# Designing a nanobody against a DUF5659 domain-containing protein

The target, a DUF5659 domain-containing protein from a marine sediment metagenome: MYKTSDTALAAFLVTQGFPLDAIDYANPRYEFIFSDGNLDVDKIKEAATNYLIGEARVDPAVYNRVLRKLTKIVRVQGRWEQ

The starting nanobody, numbered sequentially along its chain: QVQLQESGGGLVQAGGSLRLSCAASGTTLSINVVGWYRQAPGKERELVASIYPVGITSYADSVKGRFTISRDNAKNTVYLQMNSLKPEDTAVYYCAVARLNLSSLRLYYDYWGQGTQVTVSS

A model of the two together, with the target as the first chain:
Amino acid sequence: MYKTSDTALAAFLVTQGFPLDAIDYANPRYEFIFSDGNLDVDKIKEAATNYLIGEARVDPAVYNRVLRKLTKIVRVQGRWEQ
Amino acid sequence: QVQLQESGGGLVQAGGSLRLSCAASGTTLSINVVGWYRQAPGKERELVASIYPVGITSYADSVKGRFTISRDNAKNTVYLQMNSLKPEDTAVYYCAVARLNLSSLRLYYDYWGQGTQVTVSS
């Protein structure tokens, strides 16, 4: 399980194909939860590190759409499957 | 518009090697999740290997250590190197490209090649 409150990082991970499992709203600061599915958490951490050190690449149109969607979802404490 | 063409299949003796290629047009493989699937007669299609845009790879347990997926971004091509082949690896092998559905945030494999036959004789 990998968790982050960084919406921009979460959008990157979704754009790379890592499955978003849930958003936890129980804390003052929400958390995006990525469960392993068929990938172990170390691969998700590797992708996150590439993002943080400036080595990430994305399709900017897809990334922007995902980032906007996640930002909107957390603002209304919603769900994305609809 | 999106086209995937597999090549490199054939007949090989057990213990041998083959390299499959998947060349794409109409999409950029380096920004998509690409998978190799296989389907043996009478069986369901199964994921064998996948490569993520960041270069992270994943393998089915049955092929770990024997198969290697790789990508050549300049040629827009994904490969499957298959070593130590067994008769159980006999199948039609398909290249597939997943797309992120922006409404569900889930991956769907929307584009498939025609498949290439791999036959491993004992």

Every structure and every effect on binding described here is computed, not measured.

## Round 1

What does p.Val33Leu + p.Leu102Asn + p.Ser104Ala + p.Leu105Phe do to the starting binder? In CDR1, Val33 grazes target Gln16. In CDR3, Leu102 rests on target Arg65, Ser104 makes a backbone hydrogen bond to Trp80, and Leu105 contacts Val14, Lys69 and Trp80.

Prediction: Binding is much weaker, with no reliable pose. Polar asparagine may suit the aliphatic stem of target Arg65 poorly, but the four effects cannot be separated.

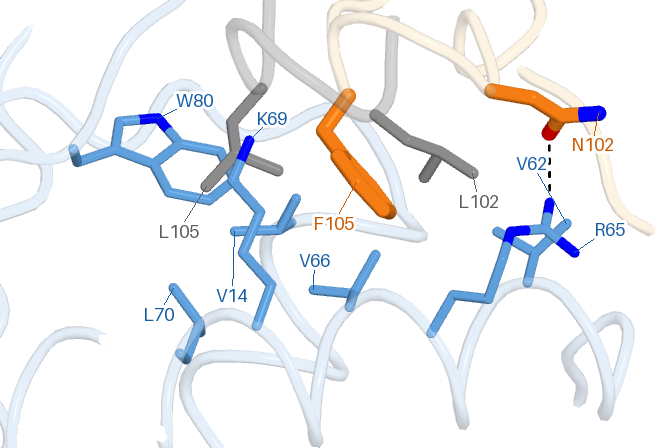
p.Leu105Phe and p.Leu102Asn near target Val14, Arg65, Lys69 and Trp80, with old side chains gray, new ones orange and target residues blue. The close-ups each come from a single predicted structure, whose polar contacts are dashed; the text goes by what most predictions agree on, which may be fewer bonds.

## Round 2

How does p.Val33Leu + p.Pro53Ser + p.Val54Thr + p.Leu105Phe fare? Binder Val33 and Leu105 sit as before, while in CDR2, Pro53 touches target Gln16 and Val54 touches Phe12.

Prediction: The variant comes out behind and has no dependable placement. Losing proline's rigidity and bringing a hydroxyl toward an aromatic ring could both contribute.

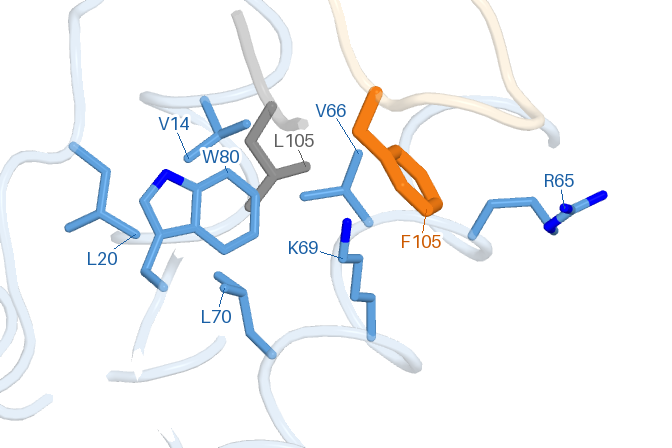
p.Leu105Phe among target Val14, Leu20, Lys69, Leu70 and Trp80.

## Round 3

What follows from p.Val33Pro + p.Pro53Lys + p.Thr57Gly + p.Leu100Phe? Binder Val33 and Pro53 meet target Gln16, Thr57 (CDR2) has a backbone hydrogen bond to Lys43, and Leu100 (CDR3) lies against Val14 and Thr15.

Prediction: The set strongly destabilizes the complex, leaving the pose uncertain. Moving proline and adding glycine may disturb the loops' shapes.

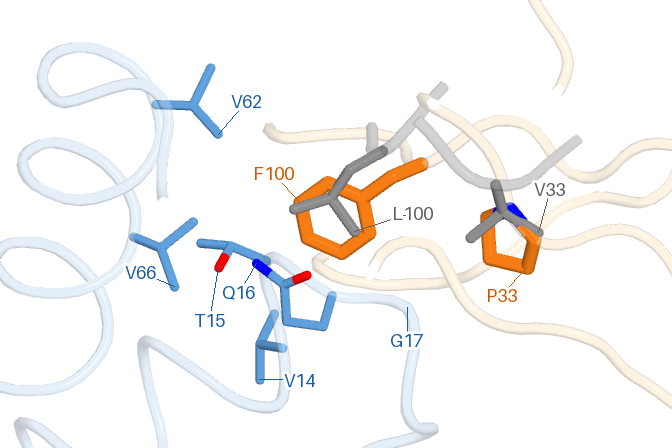
p.Leu100Phe and p.Val33Pro beside target Val14, Thr15 and Gln16.

## Round 4

Does p.Val33Thr + p.Ile56Arg + p.Ser104Tyr help or hurt? Binder Val33 brushes target Gln16, Ser104 bonds to Trp80, and Ile56 (CDR2) leans on helical Lys43, Glu46 and Ala47.

Prediction: It is expected to hurt badly, and no clear pose emerges. Arginine might pair with target Glu46, but could also repel Lys43 and sacrifice compact packing.

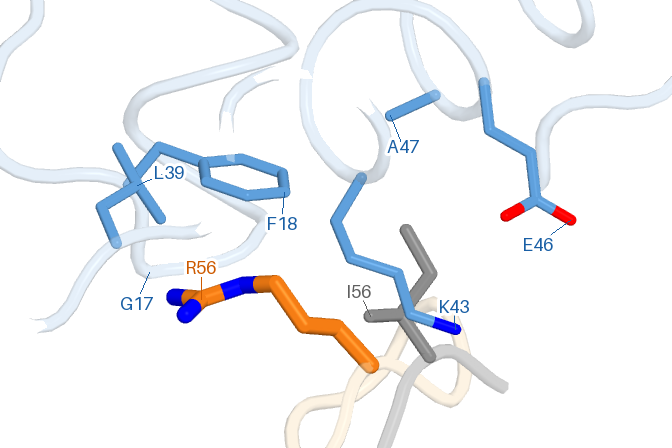
p.Ile56Arg beside target Lys43, Glu46 and Ala47.

## Round 5

What about p.Ile31Val + p.Leu102Phe + p.Ser103Tyr? Binder Ile31 (CDR1) touches target Asp59, Leu102 touches Arg65, and Ser103 (CDR3) has a backbone hydrogen bond to Lys69.

Prediction: Binding is stronger, and this becomes the working design. Phe102 spreads across target Val62, Arg65 and Val66 and makes a backbone hydrogen bond to Lys69. Val31 adds target Val58, Arg106 gains Pro19, and Tyr103 only skims the surface. The ring at 102 plausibly covers the helix's nonpolar face better than leucine, though its effect is not isolated.

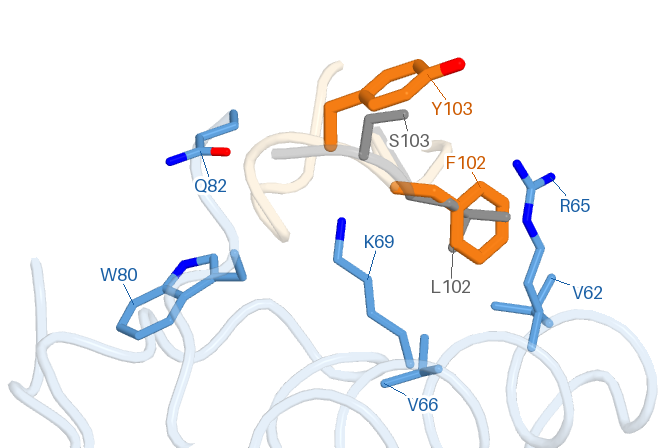
p.Leu102Phe and p.Ser103Tyr near target Val62, Arg65, Val66, Lys69 and Trp80.

## Round 6

Where does p.Val31Ile + p.Phe102Leu + p.Tyr103Ser + p.Arg106Glu lead? The first three mutations undo round 5 and its contacts. Binder Arg106 (CDR3) rests on target Pro19 and hydrogen-bonds to the Leu20 backbone.

Prediction: The variant falls far behind the working design. It differs from the start only by Glu106, yet has no trustworthy pose. The start's Arg106 forms a salt bridge with target Glu81, so the charge reversal is probably harmful.

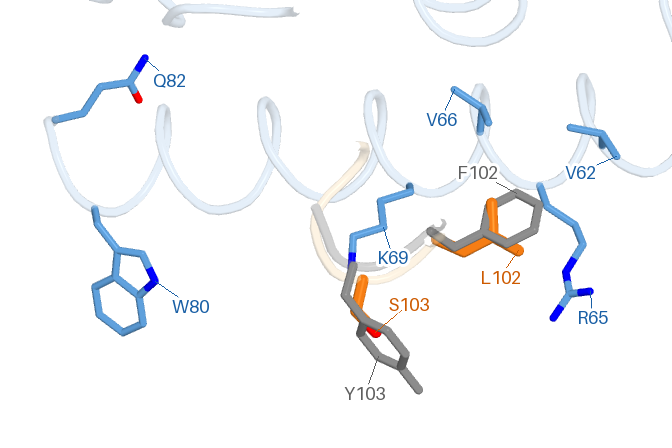
p.Phe102Leu and p.Tyr103Ser near target Val62, Arg65, Val66 and Lys69.

## Round 7

How does the complex respond to p.Thr57Ser + p.Leu100Val + p.Tyr103Ser? Binder Thr57 bonds to target Lys43, Leu100 contacts Val14, and Tyr103 lightly touches Lys69, Trp80, Glu81 and Gln82.

Prediction: The complex is stabilized, and all three mutations enter the working design. Ser57 keeps its backbone bond, and Val100 shifts to target Val62. Binder Ser103 and Ser104 both pair backbone to backbone with target Glu81, perhaps because a smaller residue at 103 lets the loop settle closer.

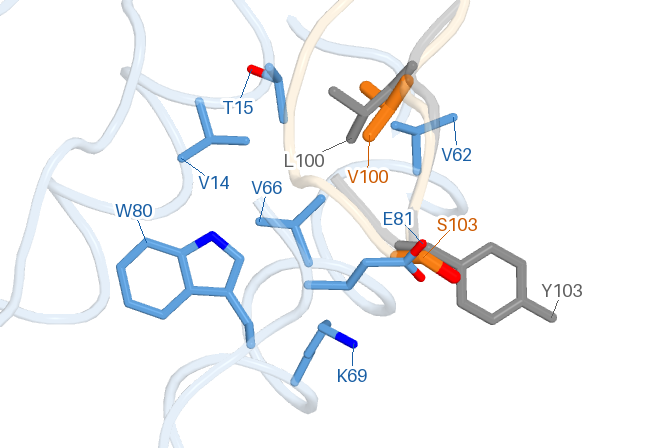
p.Tyr103Ser and p.Leu100Val near target Val14, Val62 and Glu81.

## Round 8

What is the effect of p.Val31Tyr + p.Ser104Gly + p.Leu107Phe? Binder Val31 touches target Val58, Ser104 bonds to Trp80 and Glu81 while touching Gln82, and Leu107 (CDR3) lies over Gly17.

Prediction: Binding weakens sharply, without a convincing pose. The rings may crowd sites that hold aliphatic residues, and glycine may loosen CDR3.

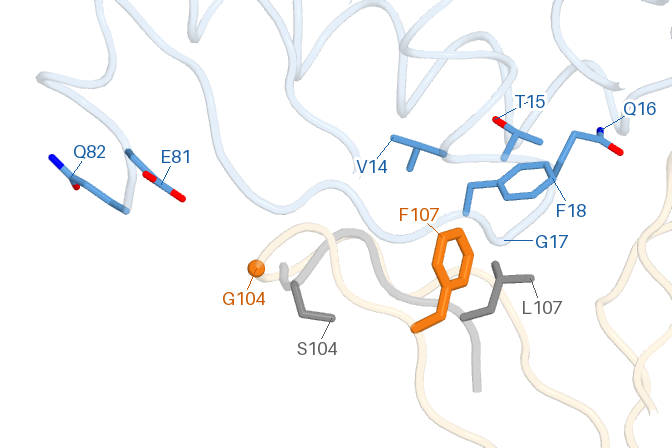
p.Leu107Phe and p.Ser104Gly near target Gly17, Glu81 and Gln82.

## Round 9

What happens with p.Tyr52Phe + p.Ser58Asp + p.Leu105Val? In CDR2, Tyr52 contacts target Gln16 and Phe18, and Ser58 grazes Lys43. Binder Leu105 reaches target Val14, Lys69 and Trp80.

Prediction: These mutations are expected to hurt greatly, and the binder finds no settled position. Valine may be too short for the hydrophobic patch that Leu105 occupies.

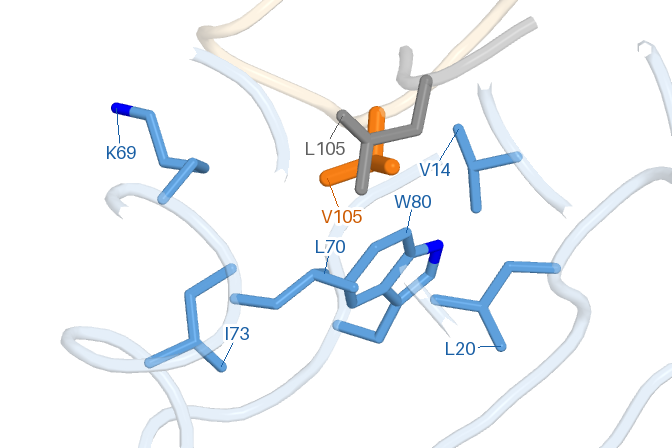
p.Leu105Val among target Val14, Lys69, Leu70 and Trp80.

## Round 10

How does p.Ser57Thr + p.Phe102Ile + p.Ser103Phe + p.Leu107Arg compare? Binder Ser57 bonds to target Lys43, Phe102 covers Val62, Arg65 and Val66, Ser103 pairs with Glu81, and Leu107 touches Gly17.

Prediction: It comes out well behind, with its pose unresolved. Thr57 and an aromatic residue at 103 were both accommodated earlier, so suspicion falls more on Ile102 and Arg107.

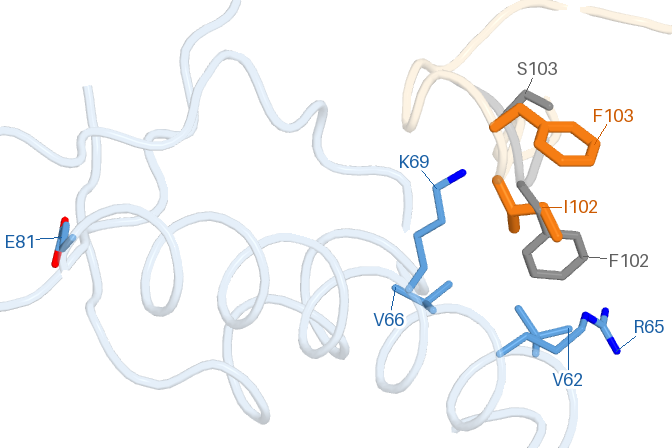
p.Phe102Ile and p.Ser103Phe near target Val62, Arg65, Val66 and Glu81.

## Round 11

What does p.Tyr52Leu + p.Ser104Gly + p.Leu105Phe bring? Binder Tyr52 meets target Gln16 and Phe18, Ser104 engages Trp80, Glu81 and Gln82, and Leu105 meets Val14, Lys69 and Trp80.

Prediction: The complex is greatly destabilized. Leu52 keeps both partners, and Phe105 adds target Leu20, Val66, Leu70 and Ile73. However, Gly104 retains only the bond to target Glu81, and Ser103 stops packing there. Weaker anchoring of the loop may outweigh the extra hydrophobic contact.

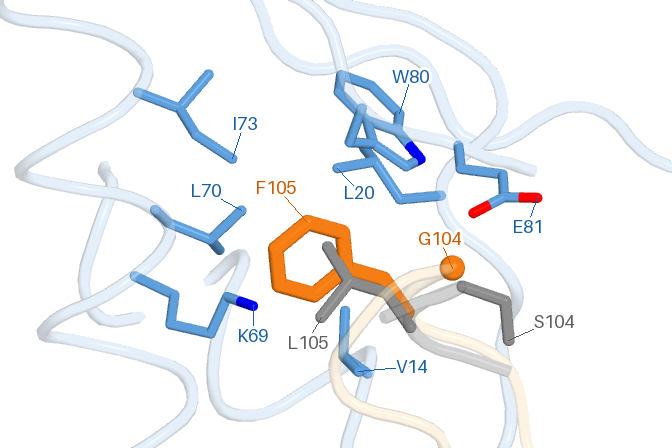
p.Leu105Phe and p.Ser104Gly near target Val14, Leu70, Ile73, Trp80 and Glu81.

## Round 12

Does p.Ile56Leu + p.Ser103Asn + p.Ser104Leu + p.Leu105Tyr help or hurt? Binder Ile56 sits on target Lys43, Glu46 and Ala47, Ser103 and Ser104 pair with Glu81, and Leu105 lies by Val14 and Trp80.

Prediction: It hurts severely, and no credible pose remains. Enlarging three consecutive residues may prevent CDR3 from fitting against the target's C-terminal end.

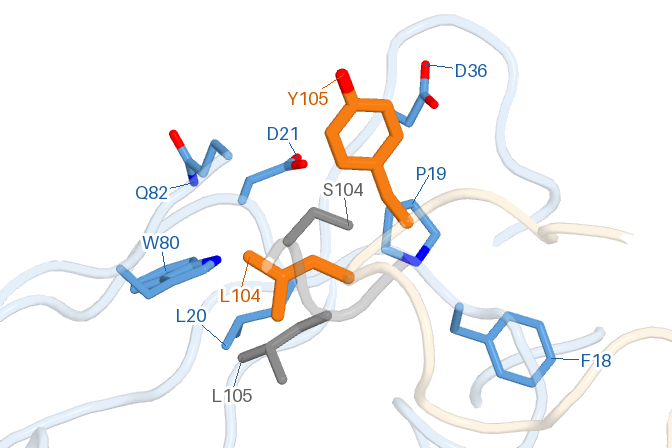
p.Leu105Tyr and p.Ser104Leu, laid onto the working design's pose, near target Leu20, Trp80 and Gln82.

## Round 13

What comes of p.Val31Lys + p.Ser103Val + p.Arg106Asp? Binder Val31 touches target Val58, and Ser103 pairs with Glu81. Binder Arg106 rests on target Pro19 and now forms a salt bridge with Asp21.

Prediction: Binding is far weaker and the placement unreliable. As in round 6, an acid at 106 probably turns attraction into repulsion.

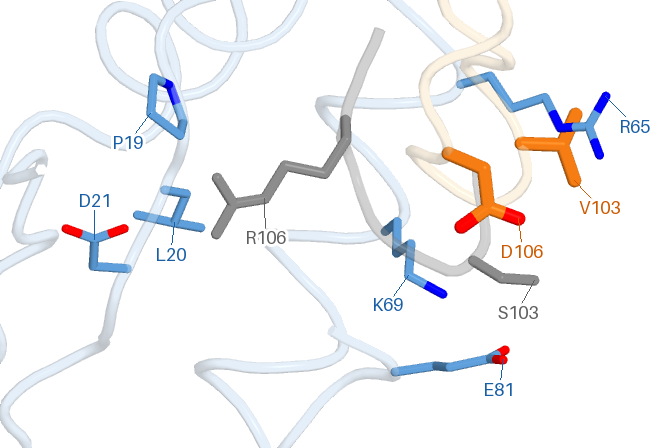
p.Arg106Asp and p.Ser103Val, laid onto the working design's pose, near target Pro19, Asp21 and Glu81.

## Round 14

How does p.Val33Ala + p.Phe102Ile + p.Leu107Ile turn out? Binder Val33 presses on target Gln16, Phe102 spans Val62, Arg65 and Val66 and bonds to Lys69, and Leu107 touches Gly17.

Prediction: The variant lands far behind. Ile107 adds target Pro19, but Ala33 only brushes Gln16 and Gly17, and Ile102 keeps just Arg65. Binder Val100 moves from target Val62 to Val14, and Ser103 loses its backbone bond. Reduced coverage of the helix is a likely contributor.

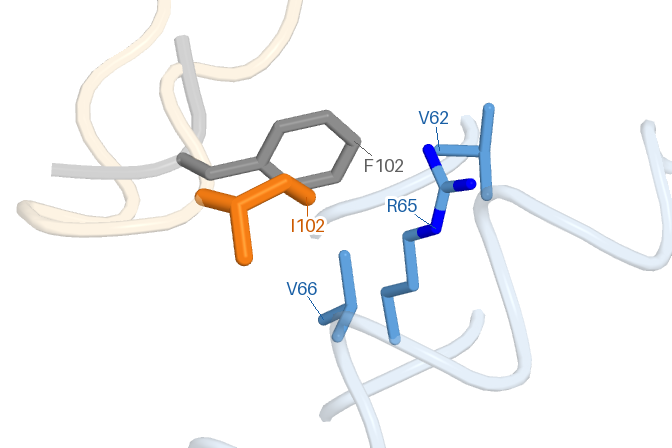
p.Phe102Ile against target Val62, Arg65 and Val66.

## Round 15

What results from p.Val31Leu + p.Tyr52Leu + p.Ser57Thr + p.Ser103Asp? Binder Val31 contacts target Val58, Tyr52 contacts Gln16 and Phe18, Ser57 bonds to Lys43, and Ser103 pairs with Glu81.

Prediction: This set comes out ahead and becomes the working design. Leu31 touches target Val58 and Asp59, while Leu52 and Thr57 preserve the old contacts. Binder Ser30 gains a hydrogen bond to target Arg57, and Val54 gains Phe12 and a backbone bond to Gln16. A closer fit of CDR1 and CDR2 may offset Leu105 leaving target Val14 and Asp103 sitting near the like-charged Glu81.

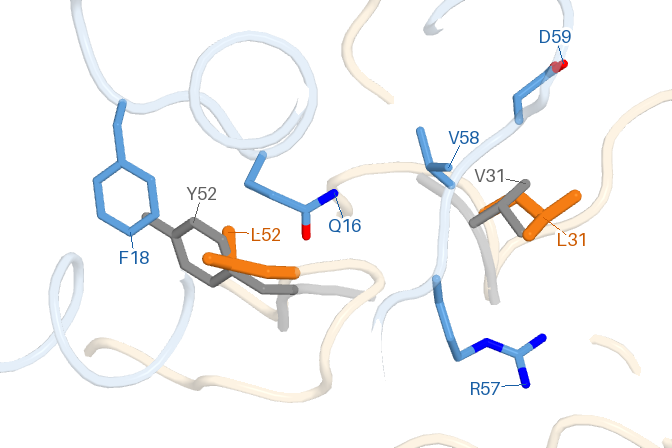
p.Val31Leu and p.Tyr52Leu near target Gln16, Phe18, Val58 and Asp59.

## Round 16

What does p.Ser58Asp + p.Phe102His + p.Leu107Arg do? Binder Ser58 skims target Lys43, Phe102 covers Val62, Arg65 and Val66, and Leu107 lies on Gly17.

Prediction: It destabilizes the complex substantially, and the pose is uncertain. Histidine keeps a ring but is smaller and more polar, probably a poor match for the target's valines. The other mutations may share the blame.

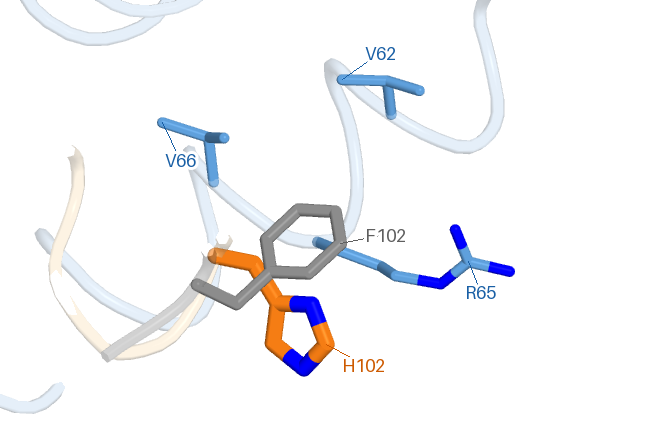
p.Phe102His against target Val62, Arg65 and Val66.

## Round 17

How does p.Val54Leu + p.Asp103Ser + p.Arg106Ala fare? Binder Val54 nestles among target Phe12, Gln16 and Asn50, and Asp103 is near Glu81. Binder Arg106 touches target Pro19, bonds to the Leu20 backbone and now pairs with Asp36.

Prediction: Binding drops steeply, with no dependable pose. Ser103 was accommodated before, so crowding at 54 or the loss of arginine is a likelier cause.

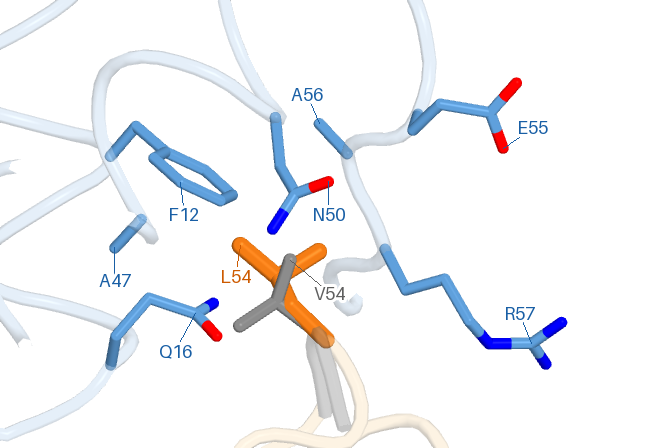
p.Val54Leu, laid onto the working design's pose, among target Phe12, Gln16 and Asn50.

## Round 18

And p.Val54Trp + p.Thr57Trp + p.Ser104Lys? Binder Val54 contacts target Phe12, Gln16 and Asn50, Thr57 bonds to Lys43, and Ser104 engages Trp80, Glu81 and Gln82.

Prediction: The mutations are expected to hurt heavily, and no firm placement appears. All three put large side chains where small ones sit close to the target, so crowding is plausible.

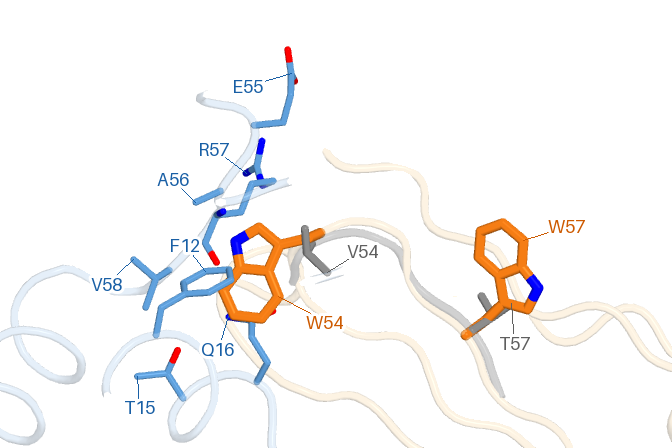
p.Val54Trp and p.Thr57Trp, laid onto the working design's pose, near target Phe12, Gln16 and Arg57.

## Round 19

What follows from p.Leu31Ile + p.Thr57Val + p.Arg106Leu? Binder Leu31 touches target Val58 and Asp59, Thr57 bonds to Lys43, and Arg106 engages Pro19, Leu20 and Asp36.

Prediction: The variant finishes far behind. Ile31 and Val57 keep the same contacts, but Leu106 finds no lasting partner, and Ser30 loses its bond to target Arg57. Losing arginine's salt bridge and hydrogen bond is the most likely cause.

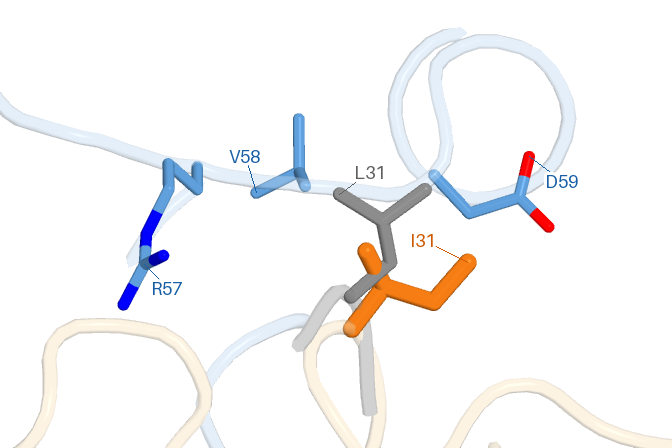
p.Leu31Ile beside target Arg57, Val58 and Asp59.

## The final design

The best design is that of round 15, which is predicted to bind far more strongly than the start, with a confidently modelled interface. Its net mutations are p.Ile31Leu + p.Tyr52Leu + p.Leu100Val + p.Leu102Phe + p.Ser103Asp.

Final sequence: QVQLQESGGGLVQAGGSLRLSCAASGTTLSLNVVGWYRQAPGKERELVASILPVGITSYADSVKGRFTISRDNAKNTVYLQMNSLKPEDTAVYYCAVARVNFDSLRLYYDYWGQGTQVTVSS

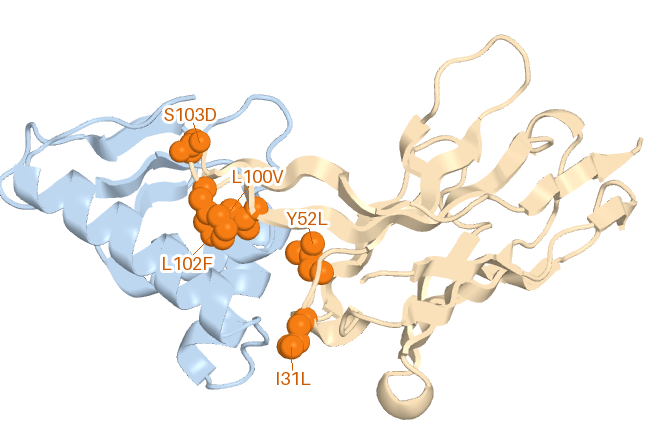
The whole final complex, with the target pale blue, the binder pale orange and side chains that differ from the start as orange spheres.

## What this target wants

In CDR3, the predictions favor phenylalanine at 102 over the target's Val62, Arg65 and Val66, with valine at 100 alongside. They favor serine at 104 against target Trp80 and Glu81, and leucines at 105 and 107. Arginine at 106 reaches nearby acidic residues of the target, and every variant replacing it falls far behind. Position 103 is more permissive, accepting serine, tyrosine or aspartate.

In CDR1 and CDR2, the predictions favor modest nonpolar side chains: Leu31 on target Val58 and Asp59; Val33, Leu52, Pro53 and Val54 around target Gln16; and Ile56 on the target helix bearing Lys43. Binder position 57 bonds through the backbone and accepts serine or threonine.

Because mutations come in groups, most single-position preferences remain inferences. With that caution, the predictions favor avoiding acidic or nonpolar residues at 106, smaller or more polar ones at 102, glycine or bulk at 104, and large side chains at 54.